# Side-chain swaps in a minibinder

The target is a cyclic nucleotide-binding domain-containing protein from Myxococcota.

Target sequence: MARPPTPKLTPEHLADIGLFGGLSRATLETLAASLPTTRIEAGEMVVEEGDLSTQMFVVVAGELEVIKKGESGGDVRVAVLGPGDWFGEMSIIDVQPRSASVRAVAPTLVLSVTAEHVESLLYRRDMKDYALFVMNIARELSRRLRVADGILAQFYAALSTRYGSGPRQR

Starting binder: SEFRRALEMLETQHTDKQVERYRALFEKAYDRIFEVSDDEDNEEEARELKEILAAMSERVQSRMEQHSRLIREMREELDKQ

Predicted structure:
Amino acid sequence: MARPPTPKLTPEHLADIGLFGGLSRATLETLAASLPTTRIEAGEMVVEEGDLSTQMFVVVAGELEVIKKGESGGDVRVAVLGPGDWFGEMSIIDVQPRSASVRAVAPTLVLSVTAEHVESLLYRRDMKDYALFVMNIARELSRRLRVADGILAQFYAALSTRYGSGPRQR
Amino acid sequence: SEFRRALEMLETQHTDKQVERYRALFEKAYDRIFEVSDDEDNEEEARELKEILAAMSERVQSRMEQHSRLIREMREELDKQ
Repeated sequence: MARPPTPKLTPEHLADIGLFGGLSRATLETLAASLPTTRIEAGEMVVEEGDLSTQMFVVVAGELEVIKKGESGGDVRVAVLGPGDWFGEMSIIDVQPRSASVRAVAPTLVLSVTAEHVESLLYRRDMKDYALFVMNIARELSRRLRVADGILAQFYAALSTRYGSGPRQR
Repeated sequence: SEFRRALEMLETQHTDKQVERYRALFEKAYDRIFEVSDDEDNEEEARELKEILAAMSERVQSRMEQHSRLIREMREELDKQ
């Protein structure tokens, strides 16, 4: 039985994704028409650690897990990605090996963005929309760092309580 | 231990190489805006975008530096154990 083709997203779908927030209607229409989407089945890999990173991915629906090979030989989950999240944005700058593998936890729809897409559809086309795209990345990075630092501070506090009672606490 | 594992996970997400590449992304945006500012029709918009991008870039860099400091402090605390 033939699979139905993966439909293109609408400009309205893209507008709800933080990465594309504030972009002009004309740009959203162009992105919706140009950016490919891919369906990934649960358990399938989207990228593998060590492969060259040639595109970023945006989760439209579903759930991905970021994993690395652990010291014990098993996989270690580093992060979970849901709708509106993205990874691999540095492929916009240059080609580098993937630092981790990404696997679908559930059936997932992703949107692909390459450096050429950014160059031709944003950078060359509209300076304002290109700047907004970079600002959306910056805003999300700042949010991720704030969350990560909060988690780290909680672990640091717990560490100091649990192990910091060595020769100095009293 | 669980703390060492958590630290390794967080370090994987925000490496020094990633910081430099984010900086390069911001610089490319600055360069593009600079190219447009030679066009008289875009001078005010370009100036406004430069100001906003600079403020966001500074905030992100400051937060990255704070993150790096927290990682270093936690690693130093673990070394005391």

All structures and outcomes here are computed predictions, untested by experiment.

## 1. Phe3Ile

Q: The binder's Phe3, in helix 1, rests against the target's Phe155, Ala158 and Leu159. What does Phe3Ile do?

A: The swap is predicted to be harmless, and the starting design remains the incumbent, the best so far. Ile3 only grazes Leu159, suggesting that the ring's contacts add little overall.

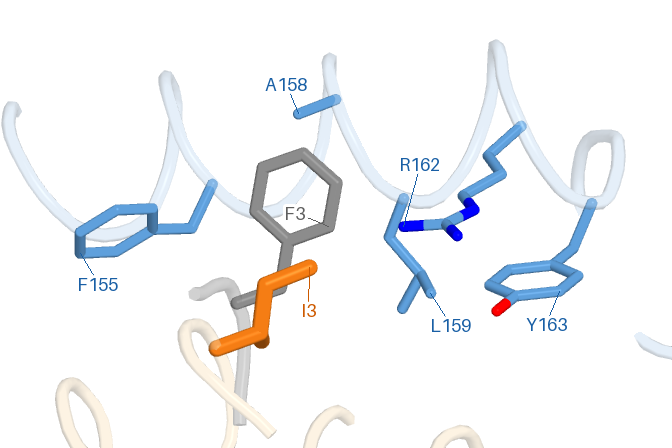
Phe3Ile, old side chain gray and new orange, with target residues including Phe155, Ala158 and Leu159 in blue. Here and below, any dashes link polar atoms that lie close in one sampled model; the text goes by what most predictions agree on, which may be fewer bonds.

## 2. Phe3Leu and Ile71Leu

Q: Ile71, in binder helix 3, touches the target's Leu152. What if Ile71Leu accompanies Phe3Leu?

A: Predicted affinity is about the same, so the incumbent stays. Leu3 meets the target's Phe155 and Leu71 keeps Leu152; both sites seem to accept different hydrophobic shapes.

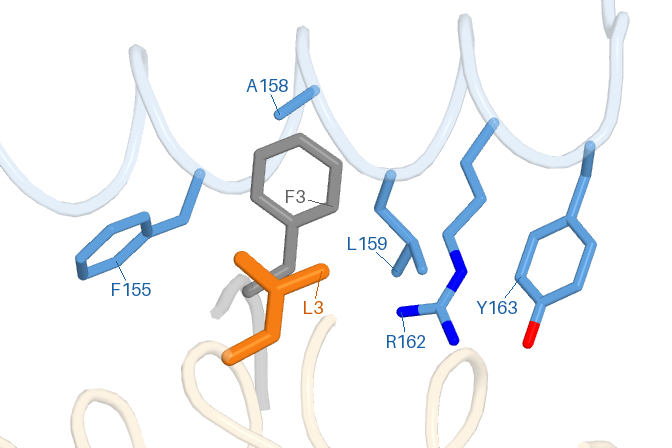
Phe3Leu with the target's Phe155, Ala158 and Leu159.

## 3. Glu77Asp

Q: Glu77, in binder helix 3, lies against the target's Tyr156. Does shortening it with Glu77Asp matter?

A: The swap is expected to be neutral and is not kept. Asp77 has no lasting contact, and the binder's Arg63 trades the target's Ser142 for a salt bridge with Asp149.

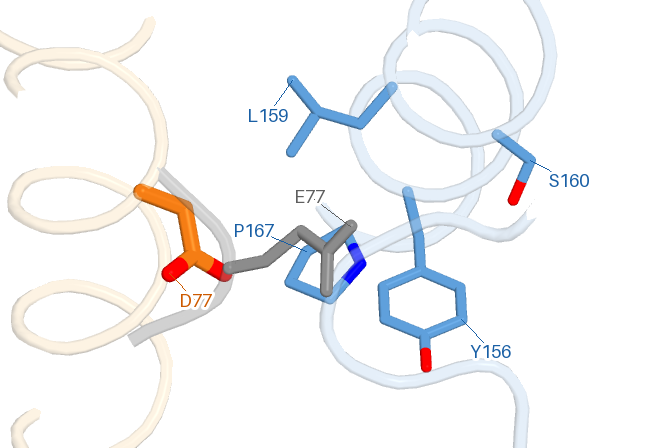
Glu77Asp with the target's Tyr156 and Leu159.

## 4. Glu2Arg and Thr12Ser

Q: In binder helix 1, Glu2 has no stable partner and Thr12 touches the target's Lys68. How do Glu2Arg and Thr12Ser fare?

A: Predicted affinity hardly moves, and neither is kept. Arg2 remains free, while Ser12 touches the target's Lys68 and Val78. The salt bridge to the target's Glu119 passes from binder Lys28 to Arg32, perhaps an even exchange.

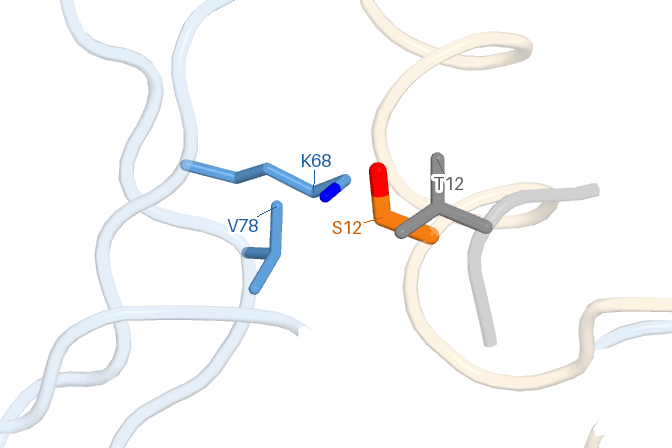
Thr12Ser with the target's Lys68 and Val78.

## 5. Arg32Gln and Arg63Gln

Q: Arg32, in binder helix 2, contacts the target's Tyr123 and Tyr130, hydrogen bonding to the Tyr123 backbone. Arg63, in helix 3, hydrogen bonds to the target's Ser142 and touches Leu145 and the like-charged Arg146. What follows from Arg32Gln with Arg63Gln?

A: The variant is predicted to bind more weakly and is dropped. It cannot be placed reliably on the target. Losing arginine's reach and charge may matter, but neither swap can be singled out.

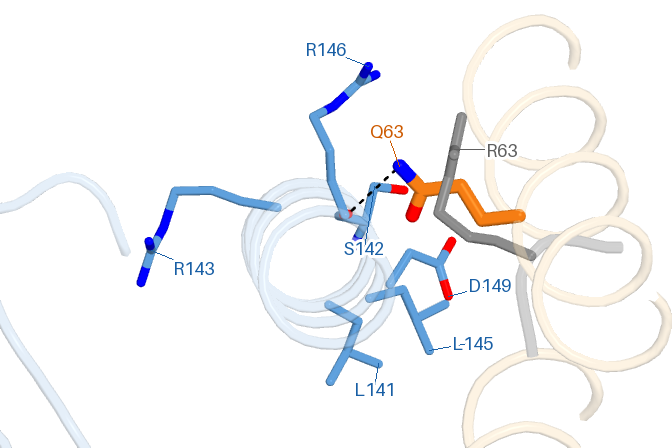
Arg63Gln with the target's Ser142, Leu145, Arg146 and Asp149.

## 6. Ala29Lys

Q: Ala29, in binder helix 2, sits against the target's Tyr130 and Val134. What does Ala29Lys do?

A: It is expected to reduce affinity, so alanine stays. The modelled binding arrangement is uncertain, but a long, charged side chain probably fits poorly against this hydrophobic surface.

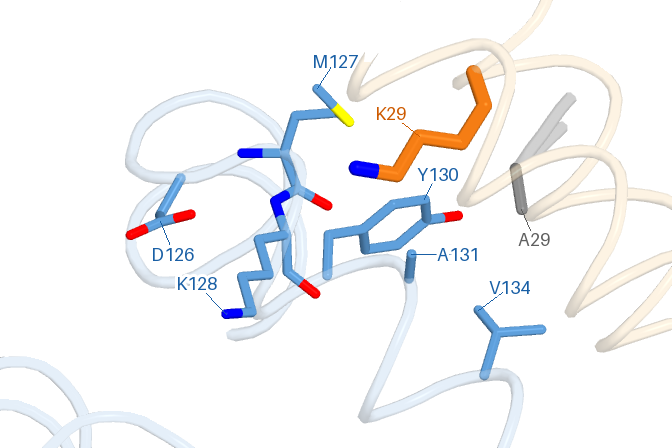
Ala29Lys, overlaid on the earlier pose, with the target's Met127, Tyr130 and Val134.

## 7. Glu35Met

Q: Glu35, in binder helix 2, only brushes the target's Tyr123. How does Glu35Met compare?

A: Predicted affinity is essentially unchanged, and the incumbent stands. Met35 also just skims Tyr123, so the position seems too peripheral to reward a hydrophobic side chain.

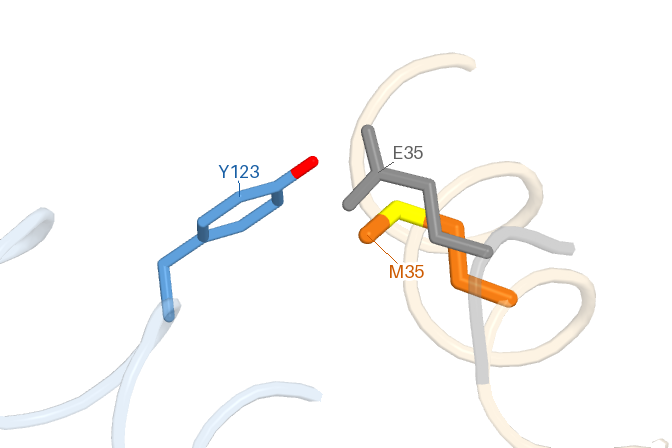
Glu35Met with the target's Tyr123.

## 8. Glu8Leu

Q: Glu8, in binder helix 1, lies near the target's Glu71, which is also negative. What is the effect of Glu8Leu?

A: The variant is predicted to bind far more tightly and becomes the incumbent. Leu8 settles against Lys68 and Val76 on the target's strands, and the binder's Arg4 gains a salt bridge with Glu71. The likely reason is that nonpolar packing replaces charge repulsion. Binder Leu10 also reaches the target's Ile151, and Arg63 switches from Ser142 to Asp149, though that switch brings no evident gain in variant 3.

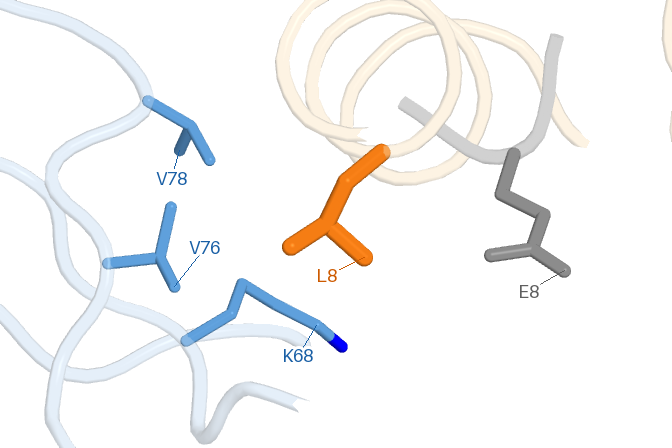
Glu8Leu with the target's Lys68, Val76 and Val78.

## 9. Lys17Arg and Met56Leu

Q: Lys17, in binder helix 2, has no regular partner, while Met56, in helix 3, touches the target's Met135 and Ala138. What about Lys17Arg with Met56Leu?

A: Predicted affinity is higher, and both swaps join the incumbent. Arg17 stays unengaged and Leu56 keeps the same partners. Elsewhere, binder Glu77 meets the target's Phe155, and binder Asp79 nears the like-charged Glu71. These contacts do not clearly explain the gain.

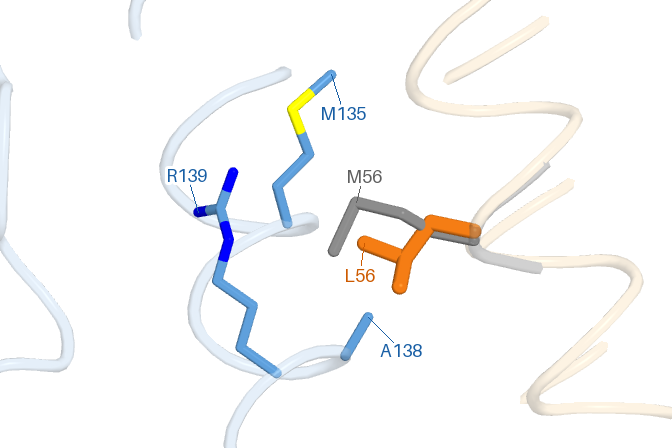
Met56Leu with the target's Met135, Ala138 and Arg139.

## 10. Phe3Ala and Met74Ala

Q: The binder's Phe3 now touches the target's Gln154, Phe155 and Ala158, and Met74, in binder helix 3, also meets Phe155. What happens with Phe3Ala and Met74Ala?

A: The pair is expected to enhance affinity and is carried forward. Both alanines touch Phe155, and Ala3 also meets Ala158 and Leu159. The binder's Ala6 and Leu7 close in on Phe155, its Gln81 reaches the target's Tyr163, and its Asp79 leaves Glu71, although Glu77 loses Phe155 and a hydrogen bond to the target's Tyr156 disappears. Smaller side chains may let the helices nest more closely; neither swap is tested alone.

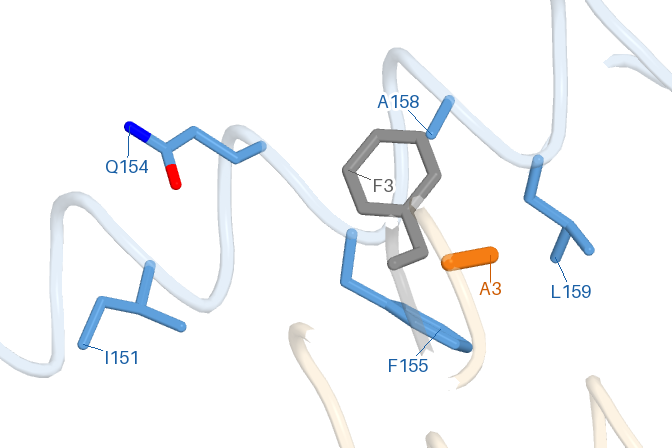
Phe3Ala with the target's Gln154, Phe155, Ala158 and Leu159.

## 11. Arg32Gln and Glu45Gln

Q: The binder's Arg32 engages the target's Tyr123, Met127 and Tyr130, while Glu45, in binder helix 3, forms a salt bridge with the target's Lys128. How do Arg32Gln and Glu45Gln fare?

A: Predicted affinity is much lower, and the incumbent stays. No dependable complex emerges. Neutral glutamine cannot form the salt bridge, and both variants containing Arg32Gln suffer, so either swap could contribute.

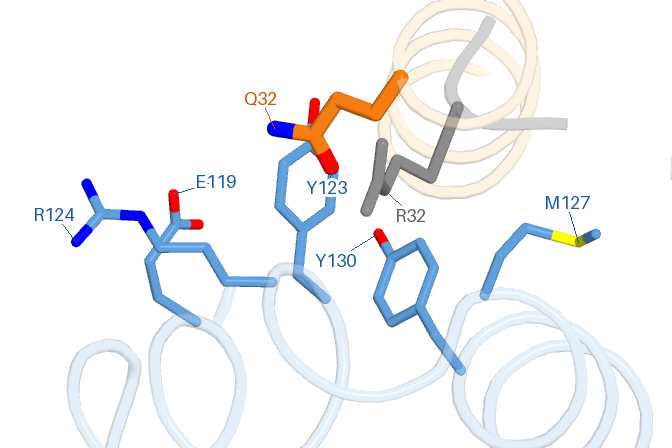
Arg32Gln, overlaid on the earlier pose, with the target's Tyr123, Met127 and Tyr130.

## 12. Leu70Phe

Q: Leu70, in binder helix 3, leans on the target's Leu152. What does Leu70Phe change?

A: It is predicted to be harmless but is not adopted. Phe70 keeps Leu152, while binder His14 loses the target's Ala148. The ring apparently fits without finding new partners.

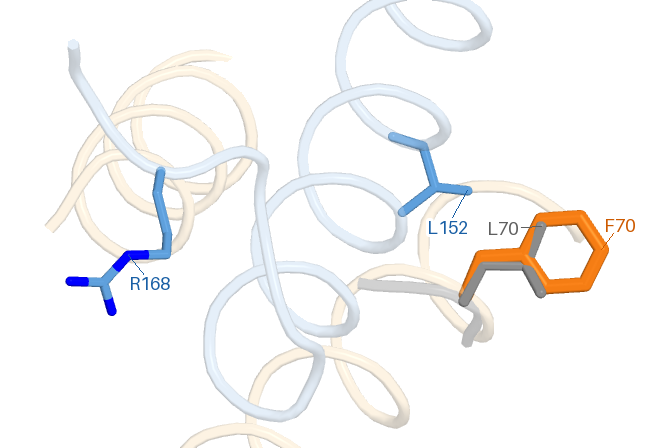
Leu70Phe with the target's Leu152 and Arg168.

## 13. Glu45Lys and Glu73Met

Q: In binder helix 3, Glu45 pairs with the target's Lys128 and Glu73 grazes the target's Tyr156. What comes of Glu45Lys with Glu73Met?

A: This variant is predicted to bind far more weakly and is discarded. Lys45 merely brushes the target's Met127, Met73 has no lasting contact, and binder Gln81 loses Tyr163. Charge reversal beside Lys128 is the likeliest cause, though it is not isolated.

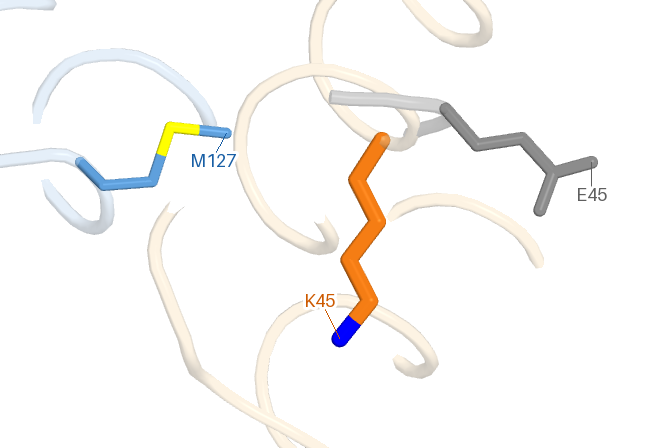
Glu45Lys with the target's Met127, the old binder overlaid on the new pose.

## 14. Leu8Phe and His67Trp

Q: The binder's Leu8 contacts the target's Lys68, Val76 and Val78. His67, in binder helix 3, touches the target's Leu145 and Ala148 and hydrogen bonds to Asp149. What do Leu8Phe and His67Trp do?

A: Together they are expected to reduce affinity sharply, so neither is kept. Phe8 retains leucine's partners and adds the target's Gly70, while Trp67 keeps Leu145 and Ala148 but loses Asp149. The binder's Arg5, His14 and Leu25 also shed contacts. The missing hydrogen bond, or crowding by either ring, may be responsible.

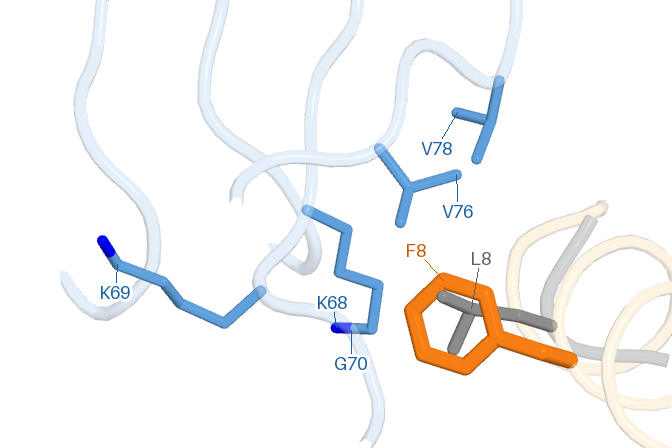
Leu8Phe with the target's Lys68, Gly70, Val76 and Val78.

## 15. Arg4Lys and Ile52Leu

Q: Arg4, in binder helix 1, pairs with the target's Glu71, and Ile52, in helix 3, rests on the target's Met135. How do Arg4Lys and Ile52Leu compare?

A: Predicted affinity holds level, and the incumbent stays. Lys4 preserves the salt bridge, suggesting that either positive residue serves, while Leu52 scarcely reaches Met135.

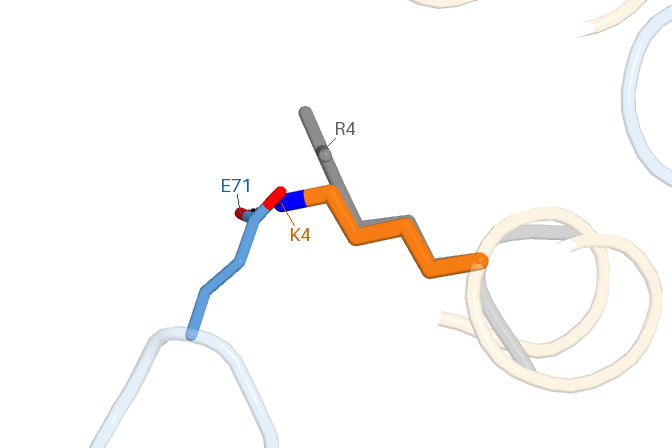
Arg4Lys with the target's Glu71.

## The resulting design

The best design is variant 10, carrying Phe3Ala, Glu8Leu, Lys17Arg, Met56Leu and Met74Ala. It is predicted to bind far more tightly than the start, with a confidently modelled interface.

Final binder: SEARRALLMLETQHTDRQVERYRALFEKAYDRIFEVSDDEDNEEEARELKEILAALSERVQSRMEQHSRLIREAREELDKQ

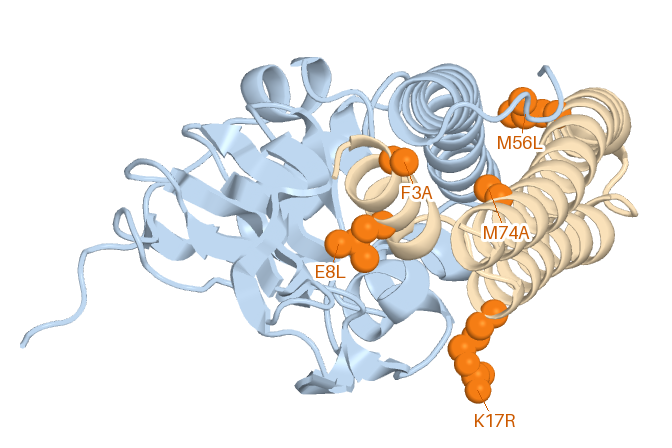
The final complex, target pale blue and binder pale orange, with side chains that differ from the start as orange spheres.

## What this target wants

The predictions most clearly favor leucine over glutamate at binder position 8, against the target's Lys68, Val76 and Val78, with a positive residue at position 4 facing Glu71. They also favor alanines at 3 and 74, tested together, around the target's Phe155.

The binder's hydrophobic Leu10, Leu25, Phe26, Ile33, Leu49 and Leu56 cover the target's helices, while its Arg21 and Tyr22 make polar links to the target's Asp94 and Glu89; of these positions, only 56 is varied.

The predictions favor keeping a small residue at binder position 29 and, judging from paired swaps, arginine at 32, a negative charge at 45 and histidine at 67. They disfavor lysine at 29, variants that give up the salt bridge to the target's Lys128, and enlarging positions 8 and 67 together.